# Mutating a nanobody against Enterocin A Immunity

Target, Enterocin A Immunity from unclassified Lachnospiraceae: MNKFKKDTLLPILYDLALDETTQEDERKIIIDAKNRLETGEDFLTTVSKLKGGLMIVSADHILTENVLKLYSELLRQYPKRDIFGLPGGFIV

Starting nanobody, numbered sequentially along the chain: EVQLVESGGGLVQAGGSLRLSCVASGIIRNNNILAWYRQPPGNERDWVATIQGDLPVYADSVKGRFTVSRDNAKNTLYLQMNSLEPEDTATYYCWDANRDIWGQGTLVTVSS

Backbone model:
Amino acid sequence: MNKFKKDTLLPILYDLALDETTQEDERKIIIDAKNRLETGEDFLTTVSKLKGGLMIVSADHILTENVLKLYSELLRQYPKRDIFGLPGGFIV
Amino acid sequence: EVQLVESGGGLVQAGGSLRLSCVASGIIRNNNILAWYRQPPGNERDWVATIQGDLPVYADSVKGRFTVSRDNAKNTLYLQMNSLEPEDTATYYCWDANRDIWGQGTLVTVSS
Repeated sequence: MNKFKKDTLLPILYDLALDETTQEDERKIIIDAKNRLETGEDFLTTVSKLKGGLMIVSADHILTENVLKLYSELLRQYPKRDIFGLPGGFIV
Repeated sequence: EVQLVESGGGLVQAGGSLRLSCVASGIIRNNNILAWYRQPPGNERDWVATIQGDLPVYADSVKGRFTVSRDNAKNTLYLQMNSLEPEDTATYYCWDANRDIWGQGTLVTVSS
């Protein structure tokens, strides 16, 4: 499984934003991330915000299948902080 | 503080099956995102499966062979592993994405 870059993540975000099964609050988070990448925002910052937004939505309701799959891949490829005891979701 | 404890690992021959359990010391809500990861010897940790509510998603390498499930009444996450291959040899970890906590891991060894 190839690590996401701007040119491989952006098409996925575009497809999810257009997918009619995507829930409204999921779509808002996905469109925000898409727009950030299109305007040249830092990739790792955008991924961090995308993960945080999807986490907040997930606390409210079950994600759609394709969004949960994206979120799972983002967590695999861009894990939270070092596993040696530092808390995840560290705010800088 | 919630803790996660994996069990059910062991030695199995290729083609065999194992069922892993991950018991939480606190309540697991239906919308919690729970996952299985594995770390093969000498390699990086890799994603296996995620479940939220009744919705499972799988890594391509395990799809059709592994099944993730949960029993909220028992605060337990399961991983049913069928058709095991030597490449499935790893320490398996459960993870609660909402709390960002990991279990200690359980070792699965698949012999040829």

Every structure and every effect on binding described here was predicted by computation, not measured.

1. The predicted effect of N30R, T50N and G53D on affinity was detrimental, so the starting design remained the template. In CDR2, Thr50 had lain against the target's Leu68 and hydrogen-bonded to its Ser72; asparagine kept only the bond. Asp53 gained contact with target Ile62, but the binder's Leu55 lost it, and Arg30 in CDR1 found no stable partner. New hydrogen bonds to target Ser58 and Ala59 apparently did not offset the lost nonpolar contact.

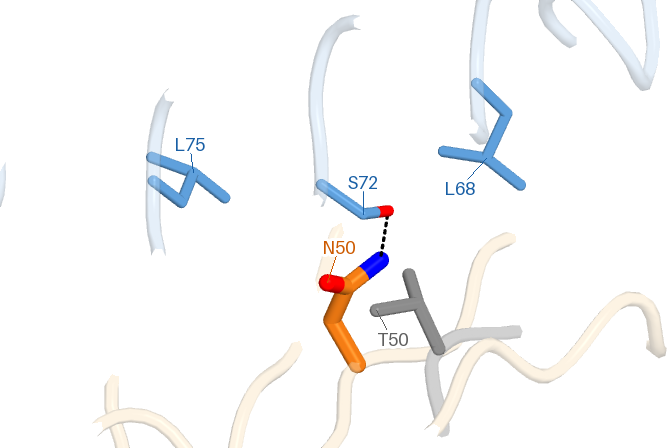
T50N beside target Leu68, Ser72 and Leu75, with the old side chain gray, the new one orange and target residues blue. Here and below, any dashes link polar atoms that lie close in one sampled model; the description keeps to bonds found in a majority of the models.

2. The binder with V57W and D100Y was predicted to fall far short of the template, and could not be placed reliably on the target. Val57 in CDR2 had rested on target Leu68 and Lys69, and Asp100 in CDR3 on target Lys80. Either aromatic replacement may have been too bulky.

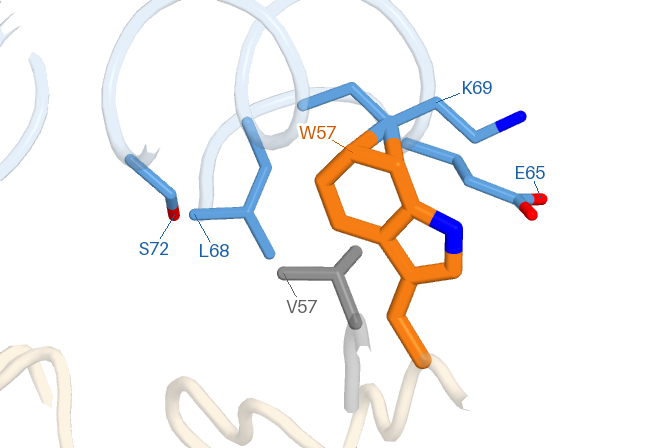
V57W with target Glu65, Leu68, Lys69 and Ser72.

3. For N31A, I33F and D100Y, the model expected binding to fall sharply, and gave no dependable complex. In CDR1, Asn31 had hydrogen-bonded to the backbone of target Ser58 and Ala59, which an alanine side chain cannot do. Ile33 had fitted against target Ser58, Leu68 and Tyr71, where a ring might crowd. Tyr100 also recurred, leaving the cause open.

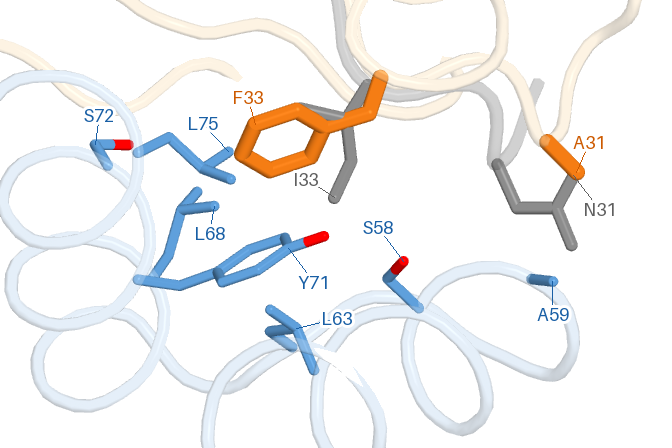
I33F and N31A near target Ser58, Ala59, Leu68 and Tyr71.

4. Together, N31I, V57I and D100Q had a beneficial effect on predicted affinity, and this variant became the template. The binder shifted on the target. Ile31 traded the backbone hydrogen bonds for nonpolar contact with target Ala59. Ile57, one carbon larger than valine, kept target Leu68 and Lys69 and also reached Glu65. Gln100 hydrogen-bonded to the backbone of target Leu75 and Lys80 and lay along Pro79 and Lys80. No mutation could be credited alone.

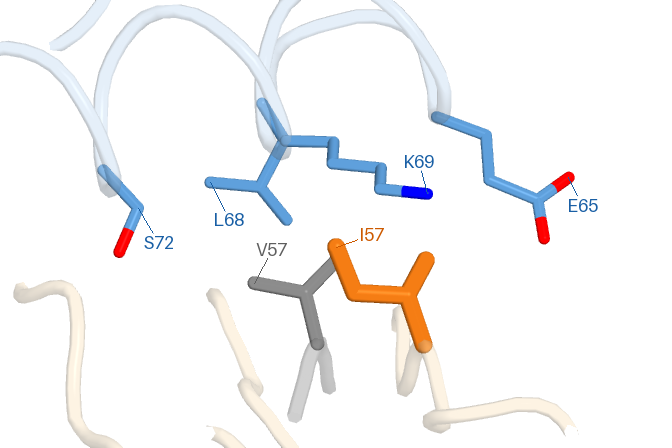
V57I with target Glu65, Leu68, Lys69 and Ser72.

5. With Q52L, W95H and Q100S, the binder was expected to do far worse than the template, and its position was uncertain. Gln52 in CDR2 had hydrogen-bonded to the backbone of target Ser58 and Leu63 while touching Ile62 and Leu68; leucine could supply only the nonpolar part. Trp95 in CDR3 had covered target Ser72, Leu75 and Arg76, a broad surface for histidine's smaller ring. Ser100 also shortened the side chain that had reached the target backbone.

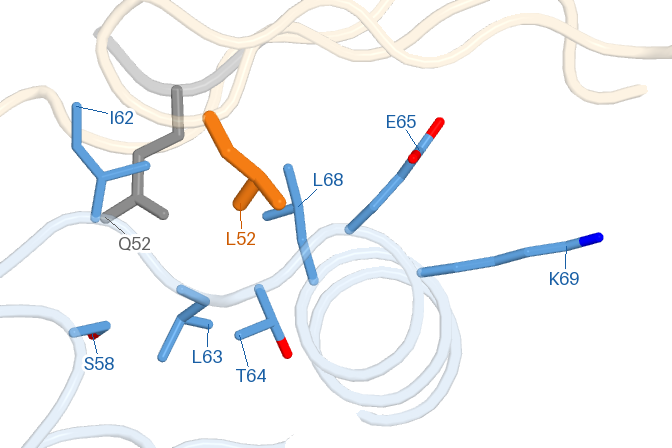
Q52L laid onto the template's pose, near target Ser58, Ile62, Leu63 and Leu68.

6. For T50S and L55T, modelled binding dropped steeply. Ser50 hydrogen-bonded to target Ser72 but, lacking threonine's methyl group, gave up Leu68. Leu55 had spanned target Ile62, Glu65 and Leu68, whereas the shorter Thr55 only grazed Ile62 and Leu68. As in the first variant, a hydrogen bond seemed poor compensation for uncovering this hydrophobic patch.

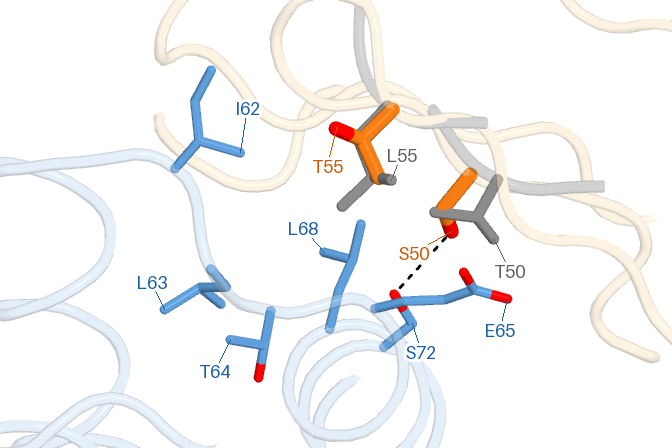
L55T and T50S near target Ile62, Glu65, Leu68 and Ser72.

7. The computed effect of L55E and W95I on affinity was unfavorable. The binder moved, and neither new side chain held a lasting contact, although its Ile31 picked up target His61. Glu55 brought a carboxylate toward a greasy patch flanked by the target's own Glu65, and Ile95 probably lacked tryptophan's reach toward Leu75.

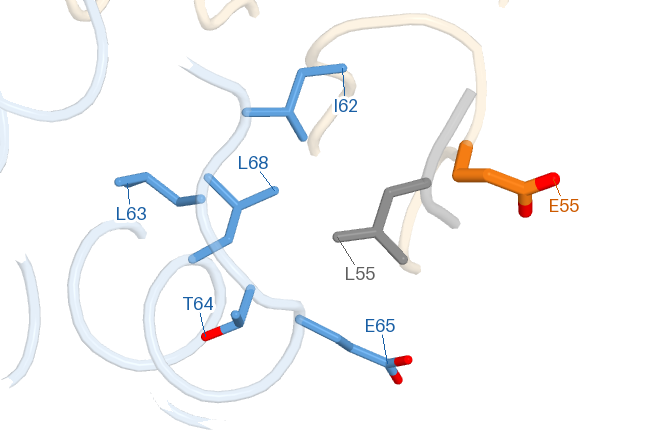
L55E with target Ile62, Glu65 and Leu68.

8. The binder carrying R29S and N98T underperformed the template in the prediction. Neither position 29 in CDR1 nor position 98 in CDR3 engaged the target consistently, before or after, so the contacts did not explain the loss.

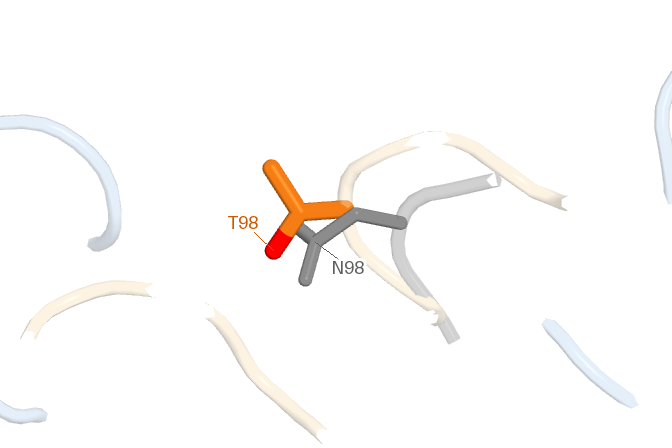
N98T, with no target residue close enough to be drawn.

9. For G53T and I57F, the model anticipated much weaker binding and did not settle on a trustworthy pose. Gly53 had only brushed target Ile62, and threonine may have restricted the CDR2 turn. Ile57 had fitted against target Glu65, Leu68 and Lys69. Phenylalanine there echoed the earlier tryptophan, suggesting limited room for rings, though neither was tried alone.

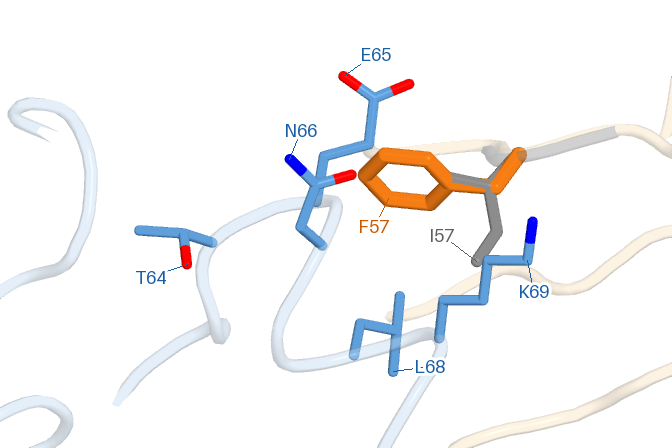
I57F laid onto the template's pose, near target Glu65, Leu68 and Lys69.

10. W95Y and Q100E had essentially no effect on predicted affinity, and the template was kept. Tyr95 retained target Leu75 but lost Ser72 and Arg76. Glu100 exchanged the backbone hydrogen bonds and the Pro79 contact for a salt bridge with target Lys80. The binder's Tyr93 and Trp102 also reached target Ile83, and Trp102 bonded to the backbone of Arg81. These gains may have balanced the losses.

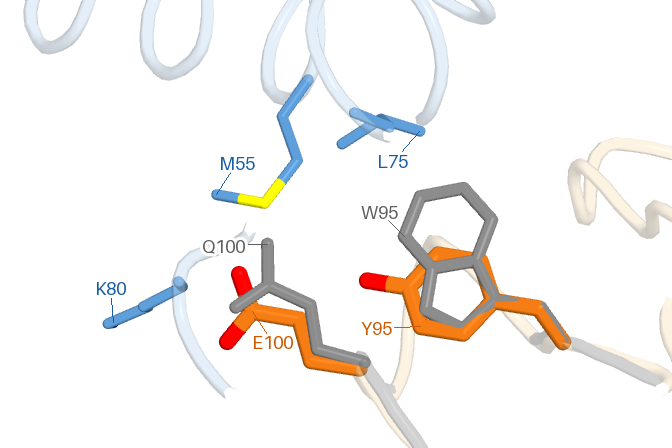
Q100E and W95Y near target Met55, Leu75 and Lys80, with the old binder laid onto the new pose.

11. The binder with Q52F and W95V was predicted to trail the template badly, with no credible docking. Phenylalanine could not reproduce the bonds from Gln52 to the backbone of target Ser58 and Leu63, and valine was probably too small to span target Ser72, Leu75 and Arg76. As in variant 5, both positions changed together, so their effects could not be separated.

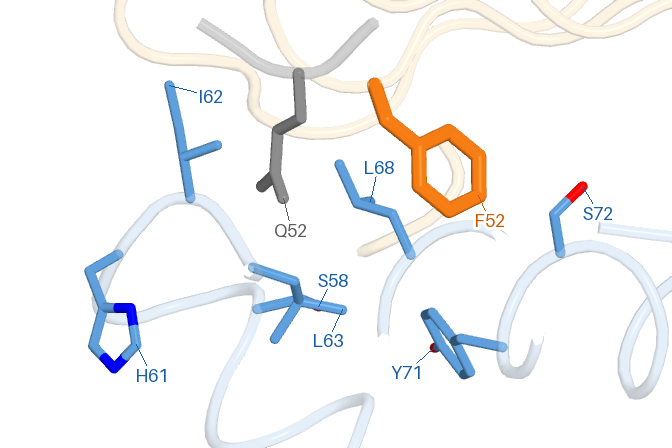
Q52F near target Ser58, Ile62, Leu63 and Leu68.

12. For L55T and A97P, expected binding fell a long way, and the complex was poorly defined. Threonine at 55 had already been seen to withdraw from the patch around target Ile62 and Leu68. Ala97 had made only glancing contact with target Leu75, but proline may additionally have distorted the short CDR3.

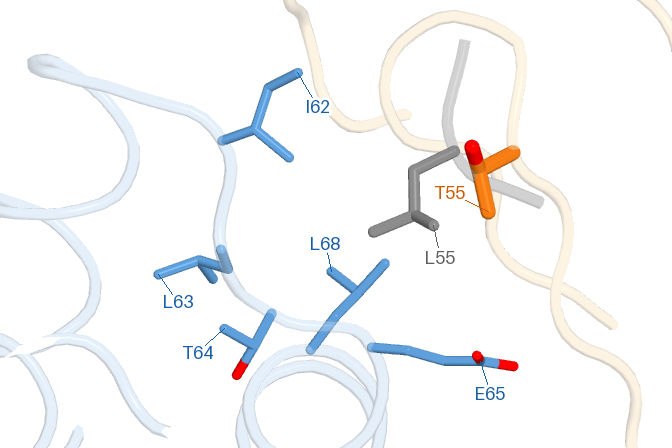
L55T with target Ile62, Glu65 and Leu68.

13. The modelled effect of I31A, I33L and L55A on affinity was strongly detrimental, and no reliable arrangement emerged. The alanines trimmed side chains that had met target Ala59 and the Ile62, Glu65 and Leu68 patch. Leu33 changed the branching of the residue facing target Leu68 and Tyr71. Together they plausibly removed too much well-fitted nonpolar surface.

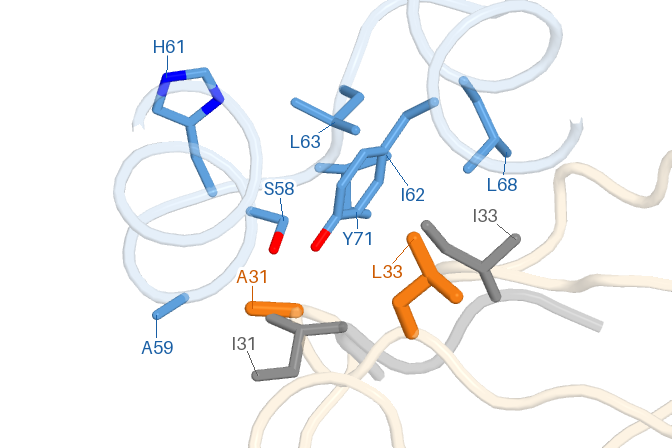
I33L and I31A near target Ser58, Ala59, Leu68 and Tyr71.

14. With N30R and I33L, the binder's predicted affinity lay far below the template's. The contacts hardly accounted for this: Leu33 still met target Leu68 and Tyr71, Arg30 skimmed Ile62 as asparagine had, and the binder's Ile31 gained target His61. Both mutations had appeared in earlier losing variants, and either might have unsettled CDR1.

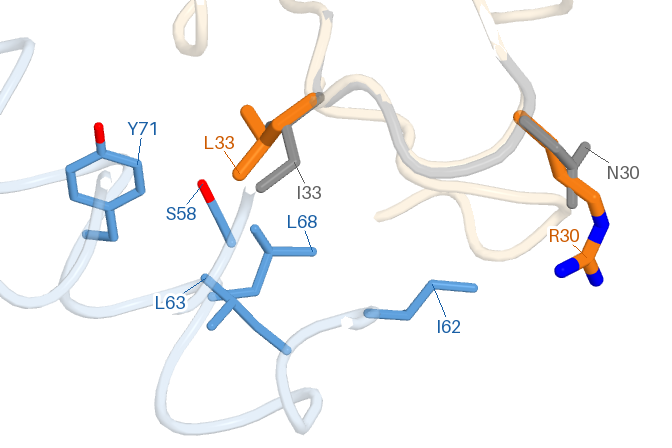
I33L and N30R near target Ile62, Leu68 and Tyr71, with the old binder laid onto the new pose.

15. For I33K, R99Y and Q100L, the model expected a large decline in binding and left the binder's placement in doubt. Lys33 put a charge where isoleucine had faced target Leu68 and Tyr71, a likely penalty. Leu100 could not make glutamine's side-chain hydrogen bonds, while Arg99 had had only marginal contact with target Lys80 to lose.

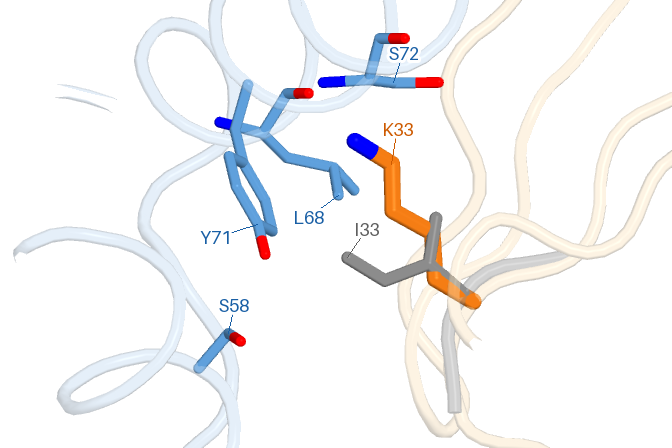
I33K laid onto the template's pose, near target Ser58, Leu68, Tyr71 and Ser72.

16. The predicted effect of I31N and N32D on affinity was favorable, making this variant the new template. Restoring Asn31 recovered the hydrogen bonds to the backbone of target Ser58 and Ala59, which suggested that this site preferred an amide and that Ile31 had been a passenger in variant 4. Position 32 made no persistent contact in either form, although an indirect contribution from the aspartate remained possible.

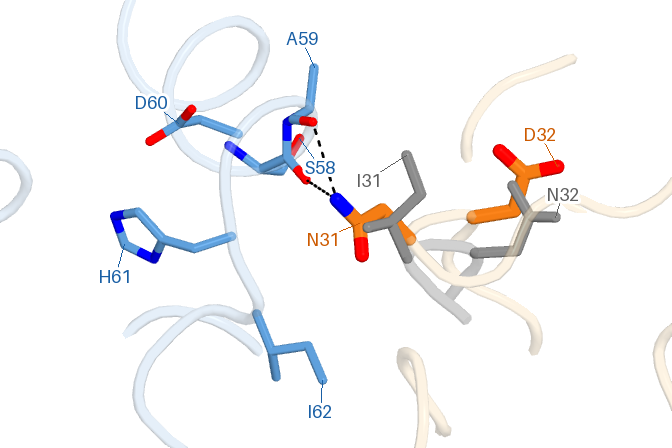
I31N and N32D near target Ser58, Ala59, Asp60 and His61.

17. The binder with L55I, W95F and A97N was computed to be much weaker than the template, and it sat differently. Ile55 touched target Glu65 instead of Ile62 and Leu68, and Phe95 lost tryptophan's contacts altogether. The binder's Gln100 let go of target Leu75 and Pro79, and its Tyr37 of Glu73. Asn97 hydrogen-bonded to target Tyr71 and met Leu75, but this and gains at target Ser58 and His61 apparently could not compensate.

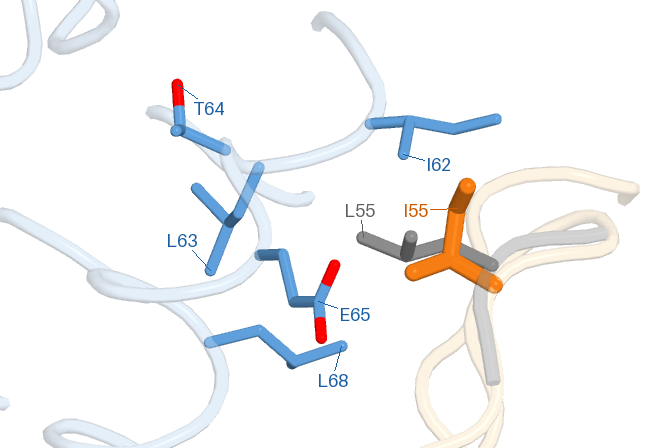
L55I with target Ile62, Glu65 and Leu68.

18. For R29Y and Q100S, the model expected binding to rise, and both mutations were retained. The contacts offered no explanation. Position 29 stayed clear of the target, Ser100 gave up the bonds to the backbone of target Leu75 and Lys80 and scarcely reached Pro79, and the binder's Tyr37 lost its bond to target Glu73. Gln100 was thus dispensable here, which pointed to Q52L or W95H as the likelier trouble in variant 5.

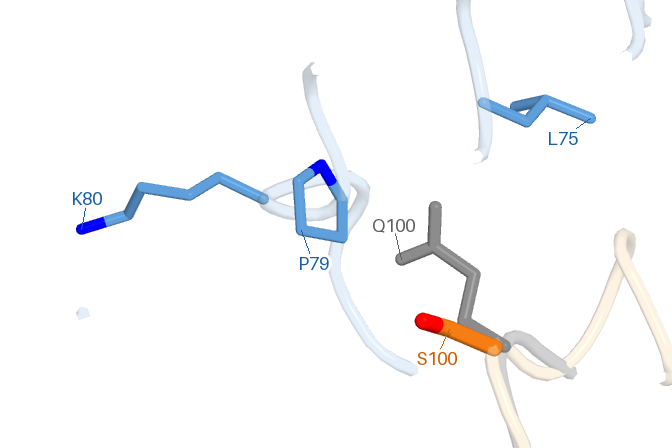
Q100S with target Leu75, Pro79 and Lys80.

Variant 18 was the best overall, with a confidently modelled interface and far better predicted binding than the starting nanobody, from which it differed by R29Y, N32D, V57I and D100S.

Final sequence: EVQLVESGGGLVQAGGSLRLSCVASGIIYNNDILAWYRQPPGNERDWVATIQGDLPIYADSVKGRFTVSRDNAKNTLYLQMNSLEPEDTATYYCWDANRSIWGQGTLVTVSS

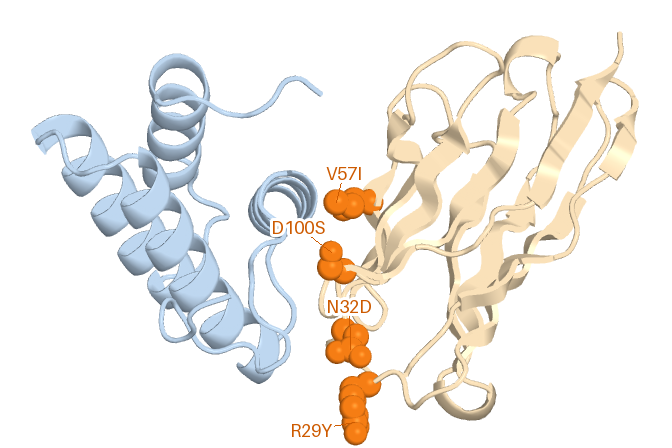
The final complex, with the target pale blue, the binder pale orange and side chains that differ from the start as orange spheres.

The predictions favored close nonpolar cover of the target's helical Leu68 and its neighbors Ile62 and Tyr71, supplied by the binder's Ile33, Thr50, Leu55 and Ile57. On one side, they favored amides at binder positions 31 and 52, hydrogen-bonding to the target backbone at Ser58, Ala59 and Leu63. On the other, they favored the broad ring of Trp95 over target Ser72, Leu75 and Arg76, with framework Tyr37 also against Arg76. Tyrosine at 95 was tolerated alongside Glu100, and position 100 accepted several polar side chains.

The predictions argued against aromatic rings at binder positions 33, 52 and 57, charges at 33 and 55, shorter side chains at 55 and nonaromatic ones at 95. Even variants with leucine and isoleucine interchanged at 33 or 55 fared poorly. Because mutations always came in groups, these preferences remained inferences.